Antibody mutations at the surface of a bacterial DUF3247 protein

A binder for this site on a bacterial DUF3247 domain-containing protein had to satisfy two kinds of chemistry at once. One part of the surface offered leucines, alanines and a tryptophan to be shielded from water. The other mixed acidic and basic side chains, so that a charge attracted by one residue could be repelled by its neighbor.

Target sequence: MDNVTAYAALVREMDALRQAPAQALLARVDGPAQVCVLERDDGPLELEIHVRWHDAGRTALRLEGHARGGSTWSHEHLQETLVLPLKDLK

Starting antibody variable domains: VH: QVQLVQSGAEVKKPGASVKVSCKGSGYNIAYYFTHWVRQAPGQRLEWIGEILALYDFSKYNQKFKGRVTLTVDISASTAYMELSSLRSEDTAVYYCARLFTENGKEIWGQGTLVTVSS VL: DVVMTQSPLSLPVTPGEPASISCRSSQSLLRGGEPEKLNWYLQKPGQSPQLLIYGVSNRVSGVPDRFSGSGSGTDFTLKISRVEAEDVGVYYCMQGWYSPLTFGQGTKVEIK

Here is the predicted structure of the unmutated complex.
Amino acid sequence: MDNVTAYAALVREMDALRQAPAQALLARVDGPAQVCVLERDDGPLELEIHVRWHDAGRTALRLEGHARGGSTWSHEHLQETLVLPLKDLK
Amino acid sequence: QVQLVQSGAEVKKPGASVKVSCKGSGYNIAYYFTHWVRQAPGQRLEWIGEILALYDFSKYNQKFKGRVTLTVDISASTAYMELSSLRSEDTAVYYCARLFTENGKEIWGQGTLVTVSS
Amino acid sequence: DVVMTQSPLSLPVTPGEPASISCRSSQSLLRGGEPEKLNWYLQKPGQSPQLLIYGVSNRVSGVPDRFSGSGSGTDFTLKISRVEAEDVGVYYCMQGWYSPLTFGQGTKVEIK
């Protein structure tokens, strides 16, 4: 699997979450991760996105994304992080 | 000074409702979670729920789902907790609080005793 | 719900002696390399709870340095190096990671 394509898929899903209503993001804080499996020619691509508090004062959320490859991937995991100040949510 | 001041003690009969107020001063109540916690005599603290008025978001302990409603009147800088269908085991001190601050300097109301008796 | 279990439930102490309070969670509070959301509160007679320690080991400003917190995963400890008369009250641990937030049963510290 092409790492460029996997990273693009991860960023696309994280950007979609960034644009979600604040209520939806807040309901997911510290809950189960969003898992999305994309079927590809070289095996499944698993996207896993967590919504967490970024800081101890709970003034911002952090989206943490992971992309894990299928059987043709040996040992590669891609990560991305987006910080969303609480007062700036949609 | 940032503070939370709660309404006075209440005595209720089983089946009634109670609405406890929590007036915040020194900050904009809409931008921060207000938590509600209770403590029955001699018992541990029990989390009831939280509300963030900015986004009309509330989350409840499932133990109280269907009986508790949290609201905020932003213009009055006052949070409310309403508990319905009261039972004797709801006798407790009810606190409002602003938890999870950056410096650990939490703000707690003084508590409101609610007594449920026949 | 995550069950928080404290030990002991009653802790009579001689002034000037150390005290140690244990708190155990029913599931690990470690999540993805994040600091554990484990807090310690003191409730003095007739008062609201007062936060002493947050995030396992961070002392709130103004809390005496005789208070310290430690632990990881499921096992946490609050220590008071030299108990003073003003330390009397009920101590609670609380986990702030999983909904609902949950507290321990409390440990009553008193001067014997």
């Amino acid at each position: 699997m092409d790492n460029v394509t996997a990273y693009a898929a991860l960023v696309r899903e994280m950007d979609a979450l960034r644009q979600a209503p604040a209520q939806a993001l807040l309901a997911r804080v510290d809950g189960p991760a969003q898992v999305c499996v994309l079927e590809r020619d070289d095996g499944p691509l698993e996207l896993e996105i967590h919504v967490r508090w970024h800081d101890a004062g709970r003034t911002a959320l952090r989206l943490e994304g992971h992309a894990r490859g299928g059987s043709t991937w040996s040992h590669e995991h891609l990560q991305e992080t987006l910080v969303l100040p609480l007062k700036d949510l949609k | 000074q940032v503070q939370l001041v709660q309404s006075g003690a209440e005595v209720k009969k089983p089946g009634a409702s109670v609405k406890v107020s929590c007036k915040g001063s020194g900050y904009n109540i809409a931008y921060y979670f207000t938590h509600w916690v209770r403590q029955a005599p001699g018992q541990r603290l029990e989390w009831i729920g939280e509300i963030l008025a900015l986004y009309d978001f509330s989350k409840y302990n499932q133990k109280f789902k269907g009986r508790v409603t949290l609201t905020v009147d932003i213009s009055a800088s006052t949070a409310y907790m309403e508990l319905s269908s009261l039972r004797s085991e709801d006798t407790a001190v009810y606190y409002c609080a602003r938890l999870f601050t950056e410096n650990g300097k939490e703000i707690w109301g003084q508590g409101t005793l609610v007594t449920v008796s026949s | 719900d995550v069950v928080m279990t404290q030990s002991p439930l009653s802790l009579p102490v001689t002034p000037g002696e150390p005290a140690s309070i244990s708190c155990r969670s029913s599931q690990s509070l470690l999540r993805g390399g994040e600091p554990e959301k484990l807090n310690w509160y003191l409730q003095k007679p007739g008062q609201s709870p007062q936060l002493l320690i947050y995030g396992v080991s961070n002392r709130v400003s103004g809390v005496p340095d005789r208070f310290s917190g430690s632990g990881s995963g499921t096992d946490f400890t609050l220590k008071i190096s030299r108990v003073e008369a003003e330390d009397v009250g009920v101590y609670y641990c609380m986990q702030g990671w999983y909904s609902p937030l949950t507290f321990g049963q409390g440990t009553k510290v008193e001067i014997k």

All structures and binding effects described here, however plausible, were computed and not measured. The prefixes H: and L: mark the antibody's heavy and light chains, and residues without a prefix belong to the target. Numbering runs sequentially along each chain.

Round 1. Tryptophan was tried in place of H:Phe100, a residue in the CDR-H3 loop that rested against Arg58. Computed binding went down. The tryptophan could not be placed with confidence, so a poor fit for its larger ring was only a possible explanation.

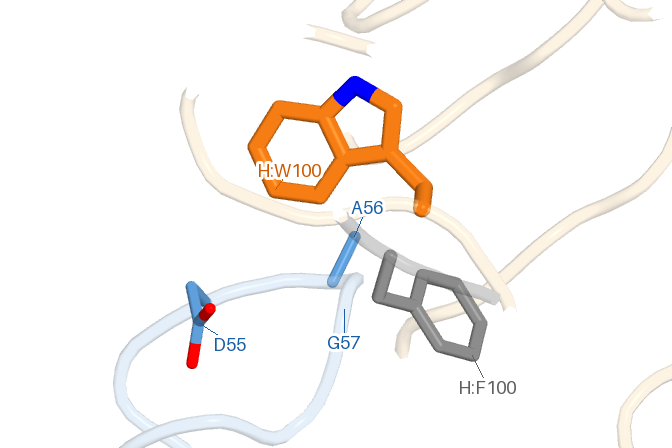
Tryptophan in place of H:Phe100, with the old side chain in gray, the new one in orange, and target residues Asp55, Ala56 and Gly57 in blue. Here and below, any dashes link polar atoms that lie close in one sampled model; the discussion ignores those that don't recur across predictions.

Round 2. Isoleucine in place of H:Phe100 exchanged the ring lying against Arg58 for a branched aliphatic group. This variant came out behind the starting design in the prediction. No reliable bound arrangement emerged, but the result suggested that hydrophobicity alone was not enough here.

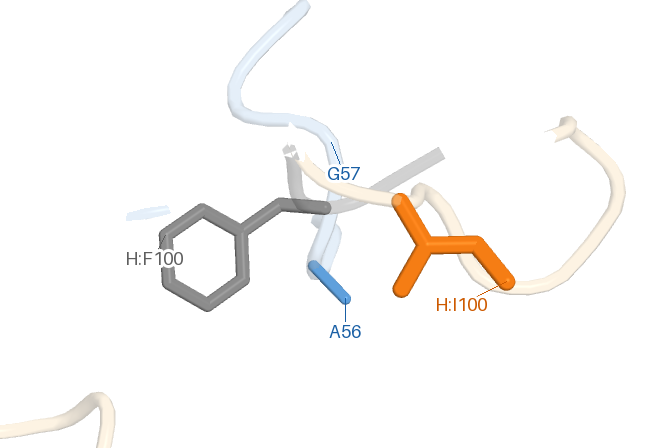
Isoleucine in place of H:Phe100, shown with Ala56 and Gly57.

Round 3. Asparagine went in place of H:Glu102, whose negative charge in CDR-H3 sat close to that of Asp55. Computed binding went up sharply, and this became the best design so far. The asparagine hydrogen-bonded to Asp55 and the Gly57 backbone and nestled against both residues, while L:Glu34 gained a salt bridge with Arg52. The neutral amide probably helped twice, by removing a repulsion and by offering the target's carboxylate a hydrogen-bond donor.

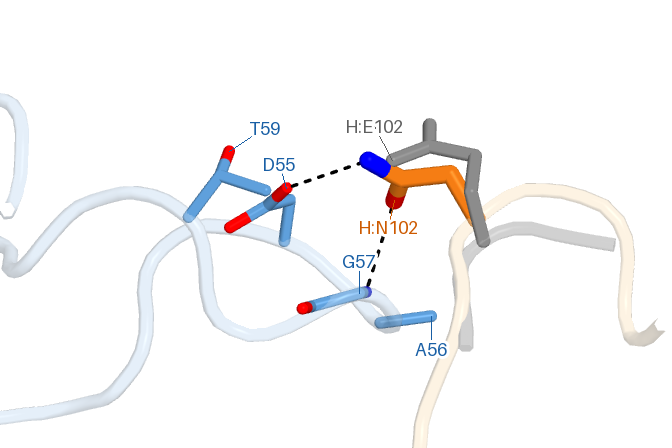
Asparagine in place of H:Glu102, shown with Asp55, Ala56, Gly57 and Thr59.

Round 4. In CDR-L1, histidine was put in place of L:Arg31, which hydrogen-bonded to the backbone of Asp30. The mutation was disfavored by the calculation. Histidine lacked that bond and only grazed Arg52. In addition, L:Glu34 lost its contacts with Arg52, and H:Asn102 its packing against Asp55. The shorter side chain apparently could not match arginine's reach as a donor.

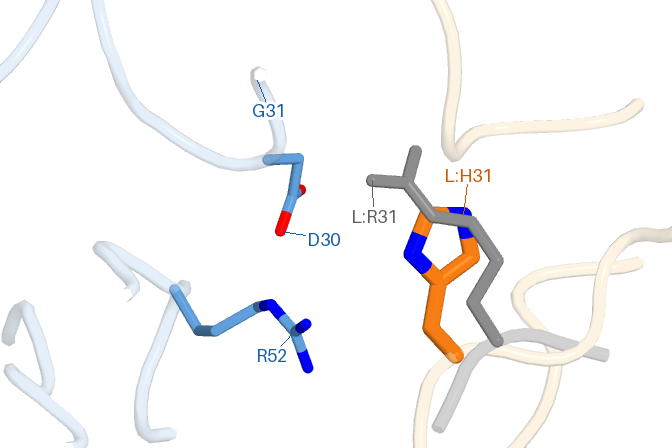
Histidine in place of L:Arg31, shown with Asp30, Gly31 and Arg52.

Round 5. Aspartate was tried in place of H:Tyr31, a CDR-H1 residue that leaned on Lys87. The variant was predicted to bind more tightly, and the mutation was carried forward. The aspartate made only glancing contact with Leu86, which did not explain the gain. A longer-range attraction to Lys87 was conceivable, although no salt bridge appeared.

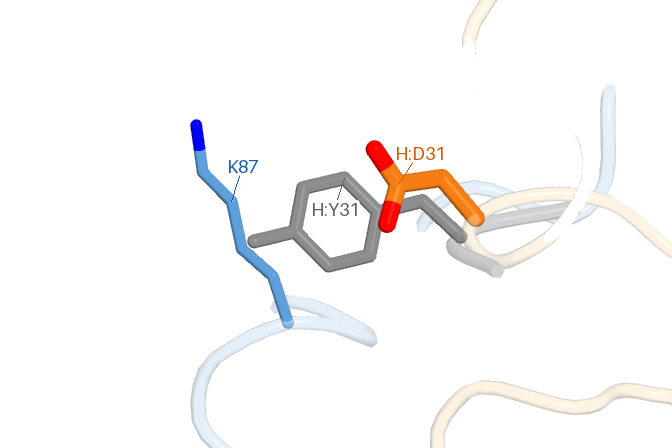
Aspartate in place of H:Tyr31, shown with Lys87.

Round 6. Methionine went in place of H:Phe57, whose ring in CDR-H2 covered the helical residues Leu26 and Ala27. Computed binding fell. Methionine lay against Leu26 and Trp53, and the antibody shifted on the target. H:Phe33 moved from Trp53 to Arg58, H:Leu52 left Leu86, and H:Tyr55 lost its backbone hydrogen bond to Gln23. New CDR-H1 contacts with Lys87 and Thr59 seemingly did not compensate, suggesting that the rigid ring helped seat the wider interface.

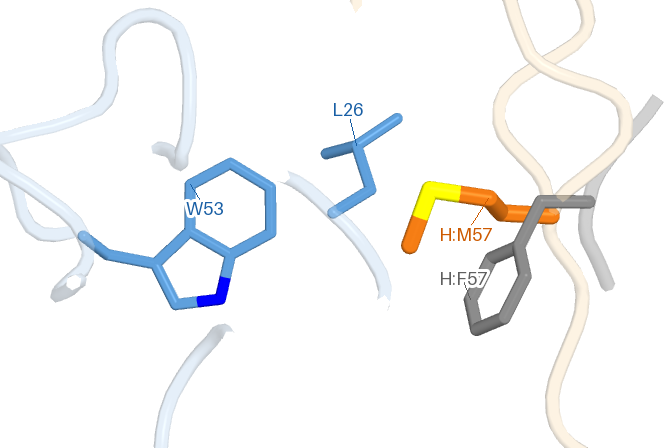
Methionine in place of H:Phe57, with the old binder overlaid on the new pose and Leu26 and Trp53 drawn.

Round 7. Tyrosine was put in place of H:Thr101, a CDR-H3 residue that only brushed Ala56 and Gly57. The variant came out far behind in the prediction. Its bound position was too uncertain to interpret, though a bulky ring may have been hard to accommodate beside this target loop.

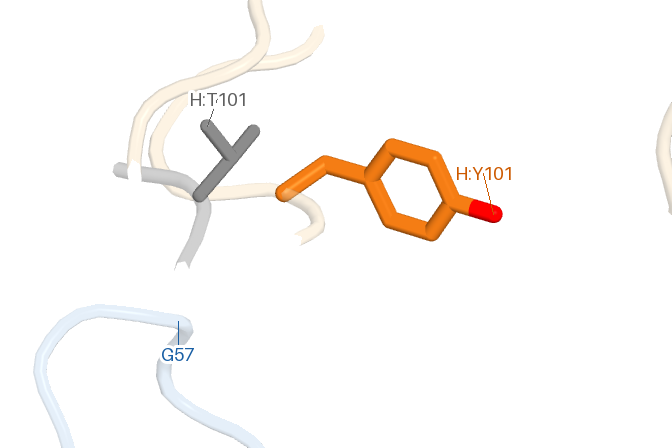
Tyrosine in place of H:Thr101, shown with Gly57.

Round 8. Leucine in place of L:Arg31 put a nonpolar side chain where arginine had bonded to the Asp30 backbone. This design was predicted to bind more weakly. Leucine had only marginal contact with Arg52, and its side chain cannot donate a hydrogen bond. As with histidine, losing a long, positively charged donor was the likely cost.

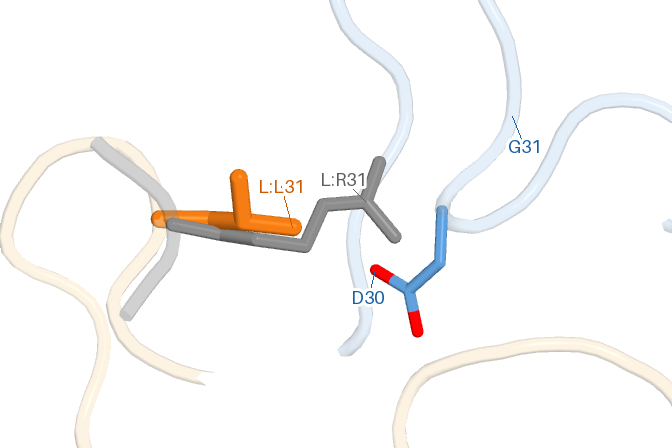
Leucine in place of L:Arg31, shown with Asp30 and Gly31.

Round 9. Valine was tried in place of H:Phe57, the partner of Leu26 and Ala27. The calculation strongly disfavored it. There was no dependable model of the new contacts, but valine was plausibly too short to cover the patch that the ring had spanned.

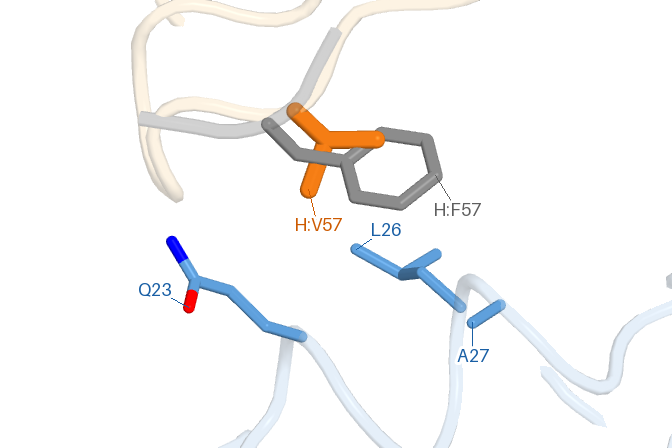
Valine in place of H:Phe57, shown with Gln23, Leu26 and Ala27.

Round 10. Glycine went in place of H:Thr101, which lightly touched Ala56 and Gly57. Computed binding went down. Glycine still skimmed Gly57, but neighboring H:Asn102 lost its hydrogen bond to Asp55 and its packing against Gly57. Threonine branches close to the backbone and restricts its motion, so it may have held the loop in a shape that presented the asparagine well.

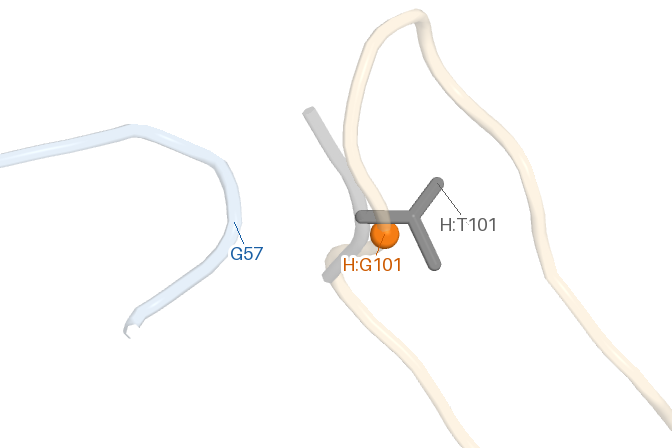
Glycine in place of H:Thr101, shown with Gly57.

Round 11. In CDR-L3, leucine was put in place of L:Trp97, which lay against Asp30. The variant came out ahead in the prediction and became the best design so far. Leucine scarcely reached Asp30, and L:Lys37 lost both a salt bridge to Asp30 and an unfavorable approach to Arg58. Easing that repulsion, or leaving Asp30 more open to water, may have helped, but these mixed changes gave no clear explanation.

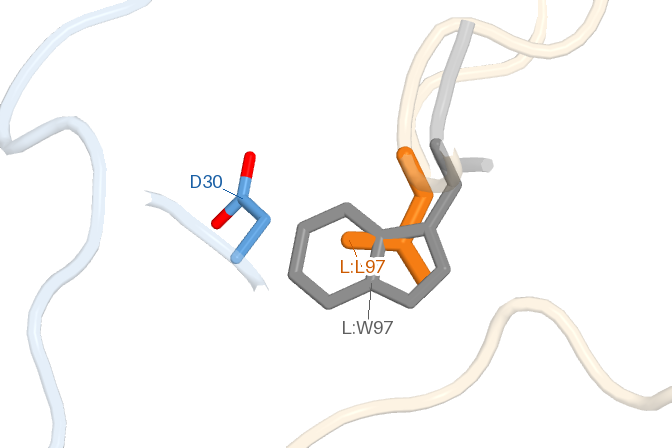
Leucine in place of L:Trp97, shown with Asp30.

Round 12. Aspartate was tried in place of L:Glu34, a CDR-L1 residue that formed a salt bridge with Arg62 while sitting near the like charge of Glu64. Computed binding was essentially unchanged, and glutamate stayed. Aspartate kept both the attraction and the repulsion, suggesting that the difference in length mattered little.

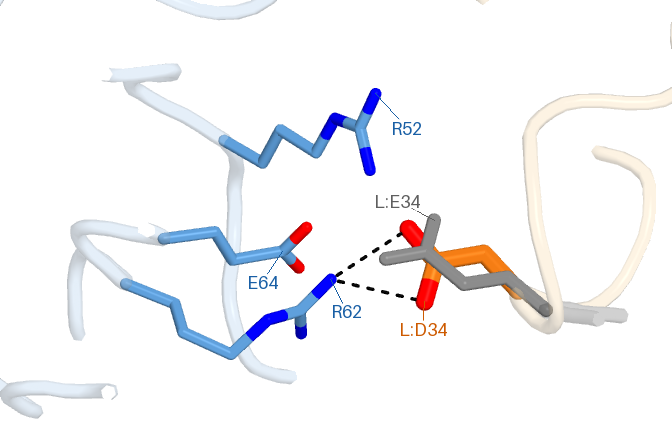
Aspartate in place of L:Glu34, shown with Arg52, Arg62 and Glu64.

Round 13. Glutamine in place of H:Phe100 introduced a polar amide where the ring had met Arg58. The design was predicted to bind much more weakly. Its geometry could not be established, but a flexible amide was presumably a poor substitute for an aromatic face, which can pack broadly against arginine.

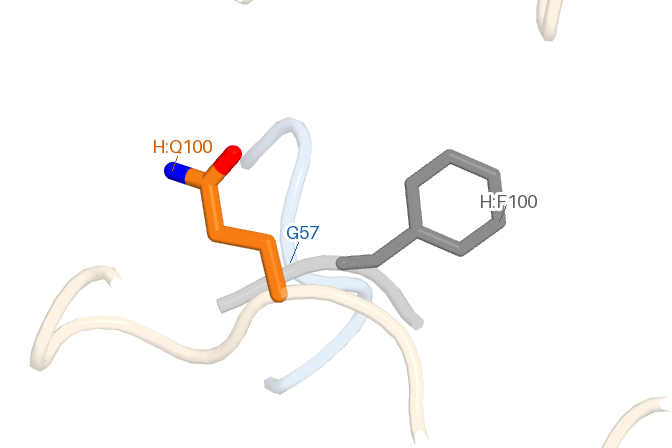
Glutamine in place of H:Phe100, shown with Gly57.

Round 14. Isoleucine went in place of H:Phe57, which sat over Leu26 and Ala27. This variant fell behind in the prediction. Isoleucine held on to Leu26 alone, and the antibody shifted. It gained contacts that included a salt bridge from H:Glu50 to Arg58, but H:Phe33 left Trp53, H:Leu52 left Leu86, and H:Tyr55 lost its bond to the Lys87 backbone. The resemblance to the methionine variant supported a positioning role for phenylalanine.

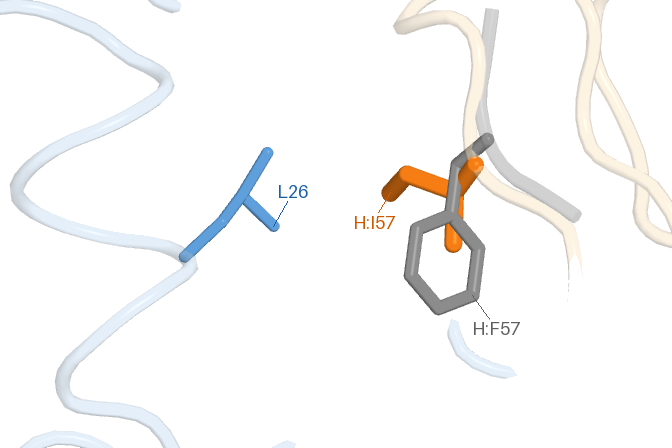
Isoleucine in place of H:Phe57, with the old binder overlaid on the new pose and Leu26 drawn.

Round 15. Tyrosine in place of H:Phe100 added a hydroxyl to the ring that contacted Arg58. Computed binding dropped steeply. The ring still rested on Arg58, and the positive charge of L:Lys37 came close to that arginine again. This repulsion or a poorly accommodated hydroxyl may have contributed, though the contacts did not fully account for so large a loss.

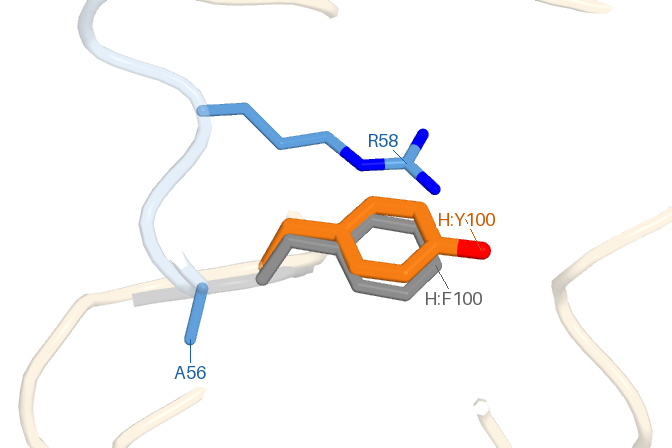
Tyrosine in place of H:Phe100, shown with Ala56 and Arg58.

Round 16. Methionine was tried in place of H:Thr101, at the fringe of Ala56 and Gly57. It was heavily disfavored by the calculation. Methionine made only faint contact with Gly57, which left the loss unexplained. Together with the tyrosine and glycine results, it suggested that the antibody loop depended on a small, branched residue here.

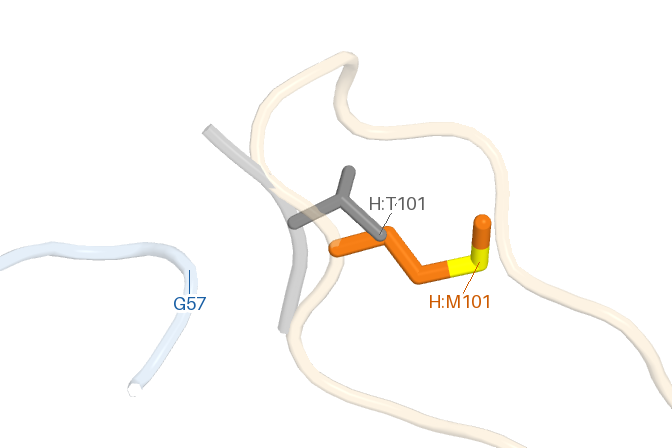
Methionine in place of H:Thr101, shown with Gly57.

The best design overall came from round 11. It combined asparagine in place of H:Glu102, aspartate in place of H:Tyr31 and leucine in place of L:Trp97. It was predicted to bind far more tightly than the start, and its interface was modelled with moderate confidence.

Final sequence: VH: QVQLVQSGAEVKKPGASVKVSCKGSGYNIADYFTHWVRQAPGQRLEWIGEILALYDFSKYNQKFKGRVTLTVDISASTAYMELSSLRSEDTAVYYCARLFTNNGKEIWGQGTLVTVSS VL: DVVMTQSPLSLPVTPGEPASISCRSSQSLLRGGEPEKLNWYLQKPGQSPQLLIYGVSNRVSGVPDRFSGSGSGTDFTLKISRVEAEDVGVYYCMQGLYSPLTFGQGTKVEIK

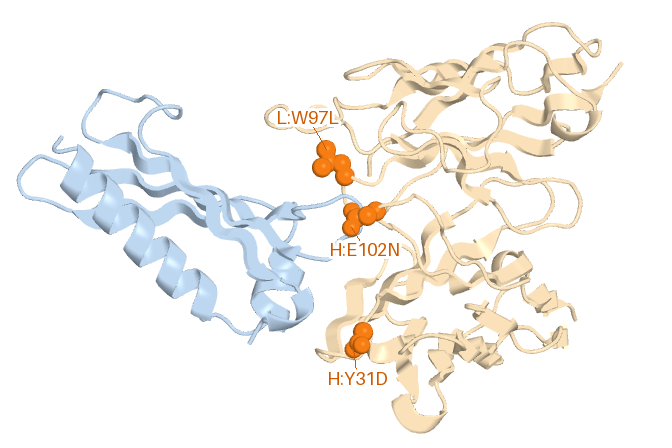
The whole final complex, with the target in pale blue, the binder in pale orange and the side chains that differ from the start as orange spheres.

On the target's nonpolar patch, the predictions favored phenylalanine at H:57 over Leu26 and Ala27, and disfavored all three nonaromatic replacements. Nearby, H:Tyr55 packed among Ala22, Leu26, Leu86 and Leu89 and hydrogen-bonded to the target backbone, while H:Phe33 met Trp53 and H:Leu52 met Leu86. These three were never varied, so their importance was inferred from contacts alone.

Along the loop from Asp55 to Arg58, the predictions favored phenylalanine at H:100, compact threonine at H:101 and a neutral hydrogen-bonding amide at H:102. In the charged region facing the light chain, they favored arginine at L:31, which in the final model formed a salt bridge with Asp30 despite lying against Arg52, and they accepted either acid at L:34 opposite Arg62. Aspartate at H:31 and leucine at L:97 were preferred to large aromatics, for less certain reasons. The calculations argued against an acid facing Asp55, against even close relatives of phenylalanine at H:100, and against assuming that a residue with as little target contact as H:Thr101 was free to change.